# Substitutions in a minibinder against an Ensete ventricosum PRORP protein

The target was the pentacotripeptide-repeat region of a PRORP domain-containing protein from Ensete ventricosum.

Target sequence: MSHFGRLRSLALPFMALEPKLLELFHEMQEEGLMPNSVTFVAVLTVCGHAGLVDKGIRIFESMKQRCNIKSGVEHYGCAVDLLARSGRLSEALNVIAKVP

Starting binder: MSREKLMEKLRLLVRAVLRSQGEPGDIEEAVTEIVGEYISEEDLEELIDLLAEMKIEEFEEKADEIVERFLRRKRQ

A model of the two together, with the target as the first chain:
């Protein structure tokens, strides 16, 4: 096993963590595995860290529309973080207004 | 509307303000939207001032007191 291979392996987790989780999320849905509430928290959190605001919002909205999962406080918190961190405070306030 | 629901929305507002570095105009509008119809104008102004000054602990403590007082008065 070369030093090159070991170095590339160590660099991969540093550079690719967030895209890997999103890829796995996509793959589970293609295989017919139903995402659950905890899965959405993980995916939305990754979107926030990666700055993928529009993608994260689409995933948040898909919880109810496609997976029929009721959003909890933790999911609303993730959506609010996504929008506020990107300077979209008015949209974050709209999400807060929709909390049942 | 329960006290817990109102406080949950206010805590989410605090979270949003902390993440966005809070614009003063957005803060006034946001507090008013969440609780403005449930509390007095004087109490509303106090909450807006506390949050605009980033006095988060004081904001949450005062908000809890004000909302509880209002809802308790309504039930009587």
């Amino acid at each position: 096993m070369s030093h090159f291979g070991r170095l590339r392996s160590l660099a991969l987790p540093f550079m690719a963590l967030e895209p890997k989780l999103l890829e796995l999320f996509h793959e589970m849905q293609e295989e017919g595995l139903m995402p659950n509430s905890v899965t959405f928290v993980a995916v939305l959190t990754v979107c926030g860290h990666a700055g993928l605001v529009d993608k994260g919002i689409r995933i948040f909205e898909s919880m109810k529309q496609r997976c029929n999962i009721k959003s909890g406080v933790e999911h609303y918190g993730c959506a609010v973080d996504l929008l506020a961190r990107s300077g979209r405070l008015s949209e974050a306030l709209n999400v807060i207004a929709k909390v049942p | 509307m329960s006290r817990e629901k109102l406080m949950e929305k206010l805590r989410l507002l605090v979270r949003a303000v902390l993440r966005s570095q809070g614009e003063p105009g957005d803060i006034e509008e946001a507090v008013t939207e969440i609780v403005g119809e449930y509390i007095s104008e004087e109490d509303l102004e106090e909450l807006i001032d506390l949050l605009a000054e980033m006095k988060i602990e004081e904001f949450e403590e005062k908000a809890d007191e004000i909302v509880e007082r209002f809802l308790r008065r309504k039930r009587q």

All structures and binding effects here are computed estimates that only experiments could confirm.

## K9R

The first candidate replaced Lys9, in the binder's first helix, which lay against the target's Ile96 and Val99. Given K9R, the model expected diminished binding. No reliable bound structure emerged. Arginine keeps the positive charge, so its broader tip may have been a poorer fit beside these nonpolar residues.

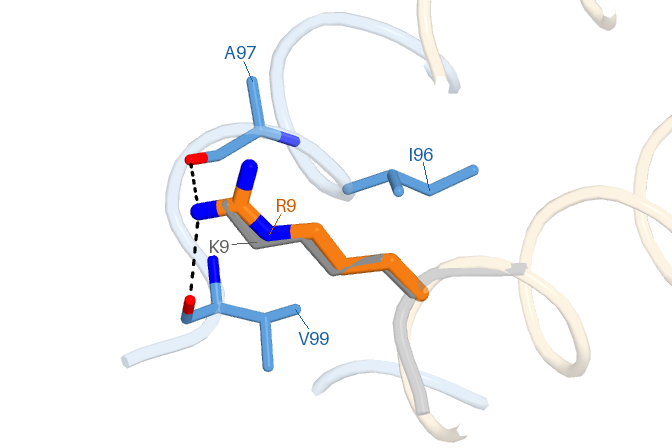
K9R near target Ile96, Ala97 and Val99, with the old side chain gray, the new one orange and target residues blue. The close-ups each come from a single predicted structure, whose polar contacts are dashed; a bond that most other predictions lack is treated as absent in the text.

## L13Q

One helical turn along, the binder's Leu13 only grazed target Leu93 and Ile96. The glutamine version was predicted to bind far more loosely than the parent sequence, and could not be placed with confidence. A polar amide would probably find little to hydrogen-bond with on this greasy patch.

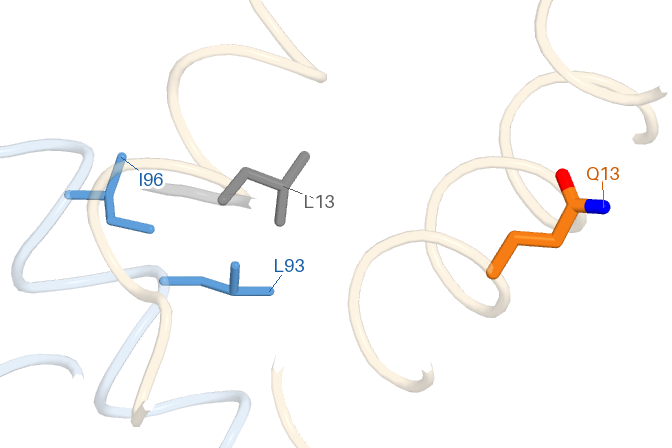
L13Q laid onto the earlier pose, beside target Leu93 and Ile96.

## L12K

The binder's neighboring Leu12 rested on target Tyr76 and Ile96. In the predictions, L12K greatly underperformed the parent sequence. Its binding mode was uncertain, but burying a charge between aromatic and aliphatic side chains would likely be costly.

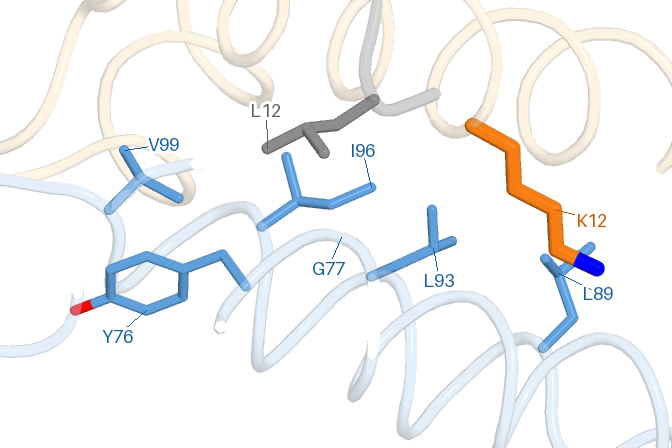
L12K laid onto the earlier pose, among target residues including Tyr76 and Ile96.

## K5L

Near the start of the binder's first helix, Lys5 touched target Pro100 and hydrogen-bonded to its backbone. The computed consequence of K5L was strengthened binding, and this candidate became the parent sequence. Leucine gave up the hydrogen bond but contacted both Val99 and Pro100, suggesting that nonpolar packing was worth more at this end of the target.

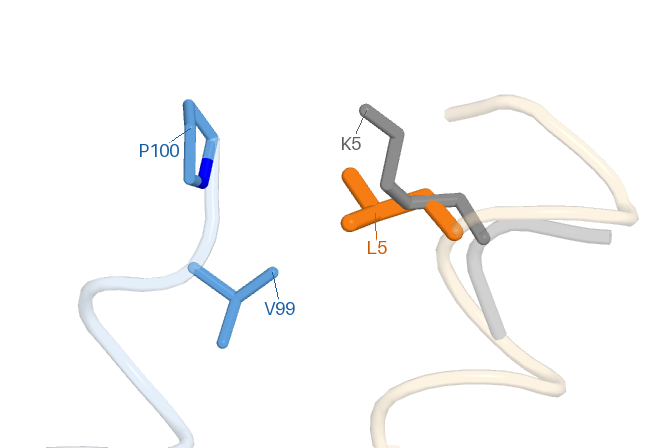
K5L beside target Val99 and Pro100.

## L13Y

This substitution put tyrosine in place of the binder's Leu13, with its glancing contact to target Leu93 and Ile96. The model expected greatly improved binding, and L13Y was carried forward.

Tyr13 settled against both residues, its larger ring plausibly filling space that leucine had left open. The surrounding interface shifted too. The binder's Ser20 picked up target Leu89, while its Ile56 and Phe59 reached Leu93. Binder Glu8, Leu12 and Arg19 lost contact with target Val73, Tyr76 and Ala84, respectively.

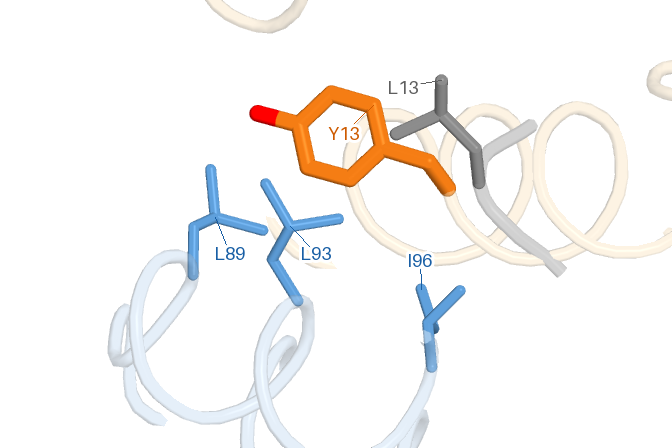
L13Y beside target Leu89, Leu93 and Ile96.

## I34V

Ile34, in the binder's second helix, had touched target Ile96 in the starting design but no longer made a steady contact. Shortened to valine, it gave a binder predicted to hold more tightly, which became the parent sequence. Val34 also stayed off the target, while binder Leu12 regained target Tyr76 and binder Phe59 left Leu93. The effect may have come indirectly, through packing between the binder's helices.

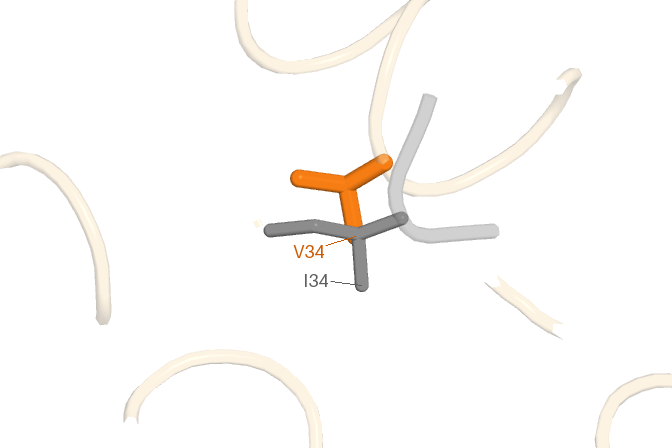
I34V, with no target residue close enough to draw.

## I48L

Ile48, in the binder's third helix, had no lasting contact with the target. I48L fell far short of the parent sequence in predicted binding. Leucine made no steady contact either, so the interface did not explain the result. Moving the side chain's branch point might have disturbed the binder's own packing.

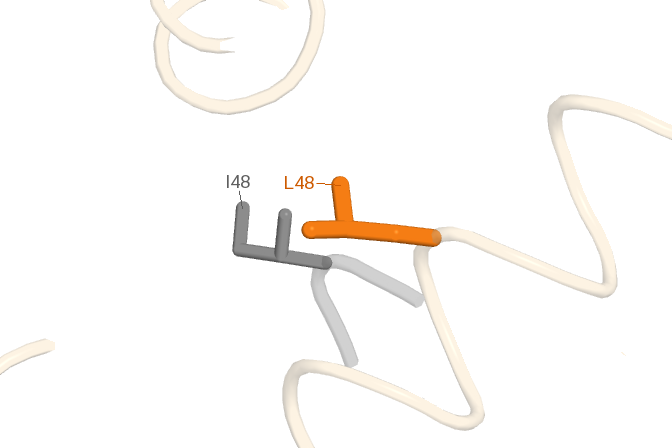
I48L, with no target residue close enough to draw.

## A30D

The binder's Ala30, in the second helix, had by now lost its original contact with target Leu93. The modelled result of A30D was greatly weakened binding. Asp30 did not engage the target, and binder Leu5 slipped off target Val99. That seems too little to explain the drop, though aspartate's charge and poor helix-forming tendency may have contributed.

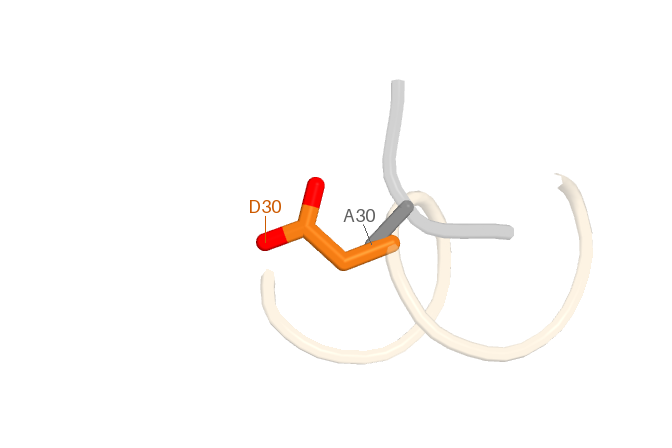
A30D, with the old binder laid onto the new pose and no target residue close enough to draw.

## R15V

Arg15, on the binder's first helix, lay against target Gly77 and formed a salt bridge with Asp81. With valine there, the model expected sharply diminished binding. The binder adopted a different pose, in which Val15 had no steady partner. Short and uncharged, valine could not replace a salt bridge that probably helped orient the helix.

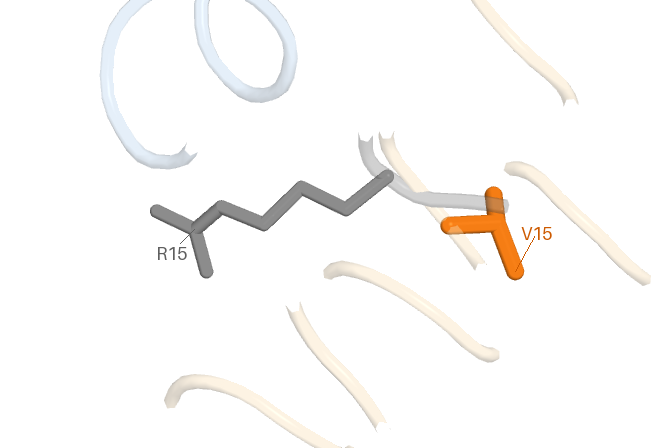
R15V, with the old binder laid onto the new pose and no target residue close enough to draw.

## L5W, E8M and L12V

Three residues in the binder's first helix changed together. Leu5 had contacted target Val99 and Pro100, Glu8 had brushed Val73 and Val99, and Leu12 had sat on Tyr76 and Ile96. This candidate was predicted to bind far more loosely than the parent sequence, and yielded no dependable complex. Tryptophan may have been too bulky or valine too short, but no single substitution could be blamed.

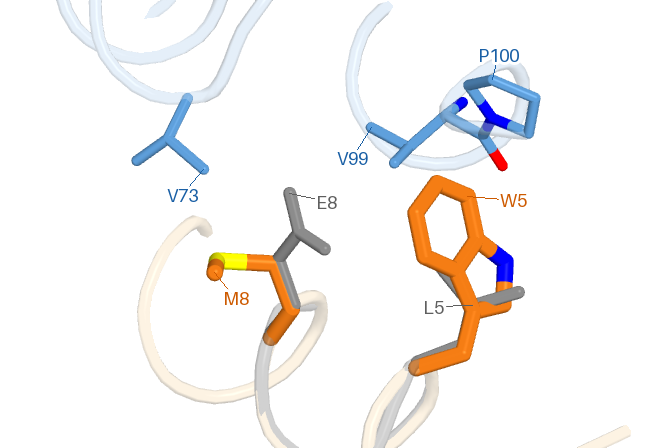
L5W and E8M laid onto the earlier pose, near target Val73, Val99 and Pro100.

## L5K, Y13A and V17A

This set changed the binder's Leu5, on target Val99 and Pro100; Tyr13, on Leu93 and Ile96; and Val17, which just reached Leu89. It ranked far below the parent sequence in computed binding, with no trustworthy placement on the target. Stripping nonpolar surface from three points along one helix was a likely cause, although their shares could not be separated.

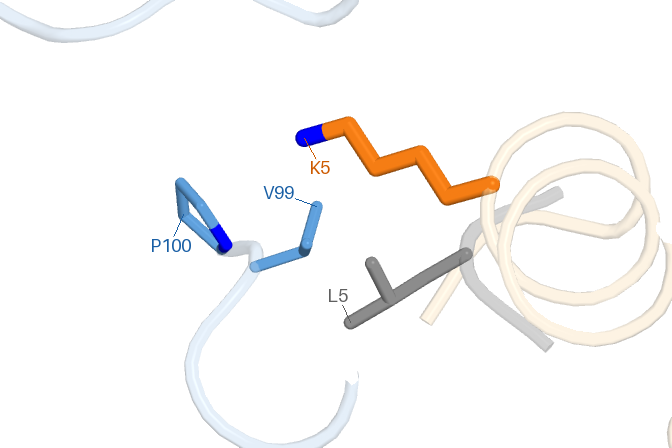
L5K, one of the three substitutions, near target Val99 and Pro100.

## Y13I

Here only the binder's Tyr13 changed, at its seat on target Leu93 and Ile96. The predicted consequence was much weaker binding.

Ile13 still touched both residues. Binder Ala30 and Val34 gained target Leu93, and binder Arg19 regained Ala84, but binder Leu12 lost Tyr76 and Glu60 lost Leu93. Since leucine had also fared much worse than tyrosine, nonpolar character alone seemed insufficient. The ring's size and shape probably mattered.

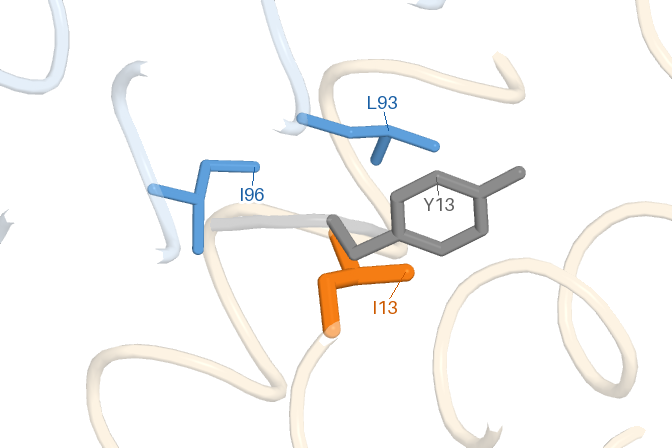
Y13I beside target Leu93 and Ile96.

## M7I, P24D and A52E

These substitutions fell in the binder's first helix, the following loop and the third helix, where none of the old residues steadily touched the target. Given all three, the model expected improved binding, and the candidate became the parent sequence. The new residues also stayed clear, leaving the gain unexplained by contacts. Added negative charge or a steadier fold might have helped, but no substitution was tested alone.

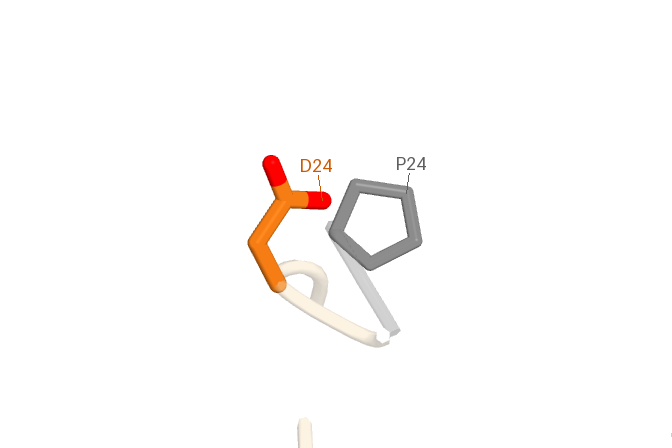
P24D, one of the three substitutions, with no target residue close enough to draw.

## A16Q

Ala16, in the binder's first helix, lightly touched target Val80, Ala84, Leu89 and Ala92. The glutamine variant was predicted to be a far looser binder.

Gln16 pressed against Val80 and Ala84. Binder Lys9 gained a hydrogen bond to the backbone of target Val99, and binder Met54 reached Ala97, but binder Arg19 and Ser20 lost target Arg85 and Leu89, respectively. A larger, polar side chain in this snug nonpolar spot may have levered the end of the helix away.

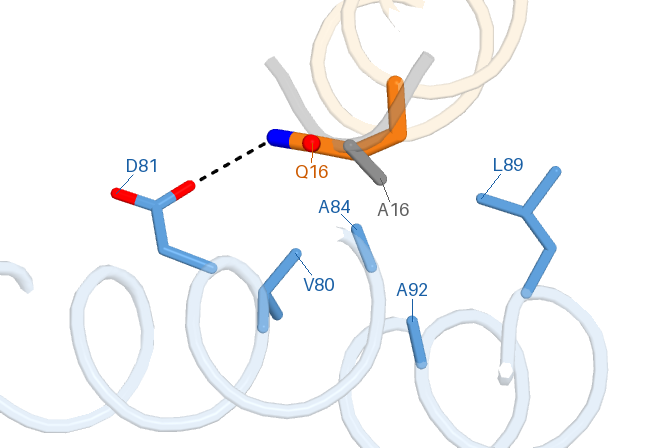
A16Q among target Val80, Asp81, Ala84, Leu89 and Ala92.

## E60D

Glu60, in the binder's fourth helix, leaned on target Leu93. By the model's estimate, E60D greatly underperformed the parent sequence. Asp60 kept the charge but lost the contact. Being one methylene shorter, it probably lacked the reach, and it may also have made a less stable helix.

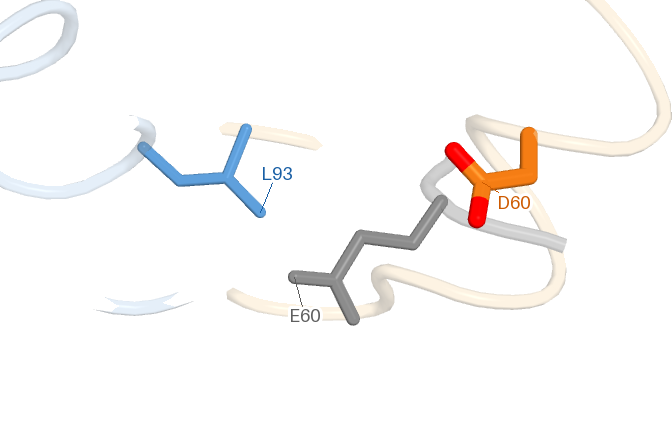
E60D near target Leu93.

## L5K

This candidate restored the original lysine in place of the binder's Leu5, which now rested on target Pro100 alone. The computed effect was weakened binding. Lys5 only skimmed Pro100, and although binder Lys9 gained a hydrogen bond to the backbone of target Val99, this apparently did not compensate. The result agreed with the earlier preference for leucine.

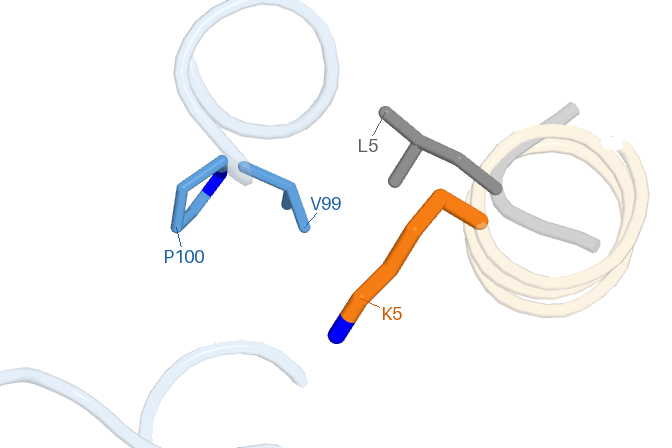
L5K beside target Val99 and Pro100.

## The best design

The best candidate carried K5L, M7I, L13Y, P24D, I34V and A52E. It was predicted to bind far better than the starting design, and its interface was modelled with confidence.

Final binder: MSRELLIEKLRLYVRAVLRSQGEDGDIEEAVTEVVGEYISEEDLEELIDLLEEMKIEEFEEKADEIVERFLRRKRQ

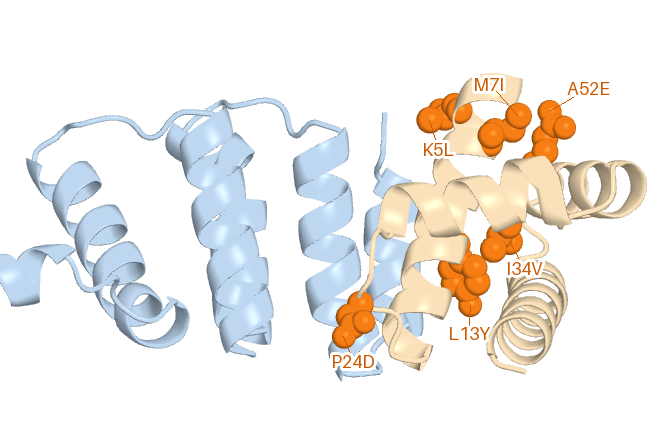
The whole final complex, with the target pale blue, the binder pale orange and side chains that differ from the start as orange spheres.

## What this target wants

The predictions favor a binder whose first helix covers the target's nonpolar surface around Leu93 and Ile96. On the binder, that means tyrosine at position 13 against both residues, leucine at 12 against Tyr76 and Ile96, and leucine at 5 against Pro100. Lys9 lies across target Ile96 and Val99 and hydrogen-bonds to the backbone of Ala97, while position 16 appears best kept small.

The modelled interface also favors positive charge facing target Asp81. Binder Arg15 and Arg19 both form salt bridges with it, although Arg19 sits close to the like charge of target Arg85. Binder Ser20 meets target Leu89, and Ile56 and the long side chain of Glu60 add cover over Leu93.

The predictions argue against lysine at binder positions 5 and 12, arginine at 9, glutamine at 13 or 16, and aliphatic stand-ins for Tyr13 or Arg15. They also disfavor aspartate at 30 or 60 and leucine at 48. Even residues away from the target deserve care, since changes there moved predicted binding in both directions.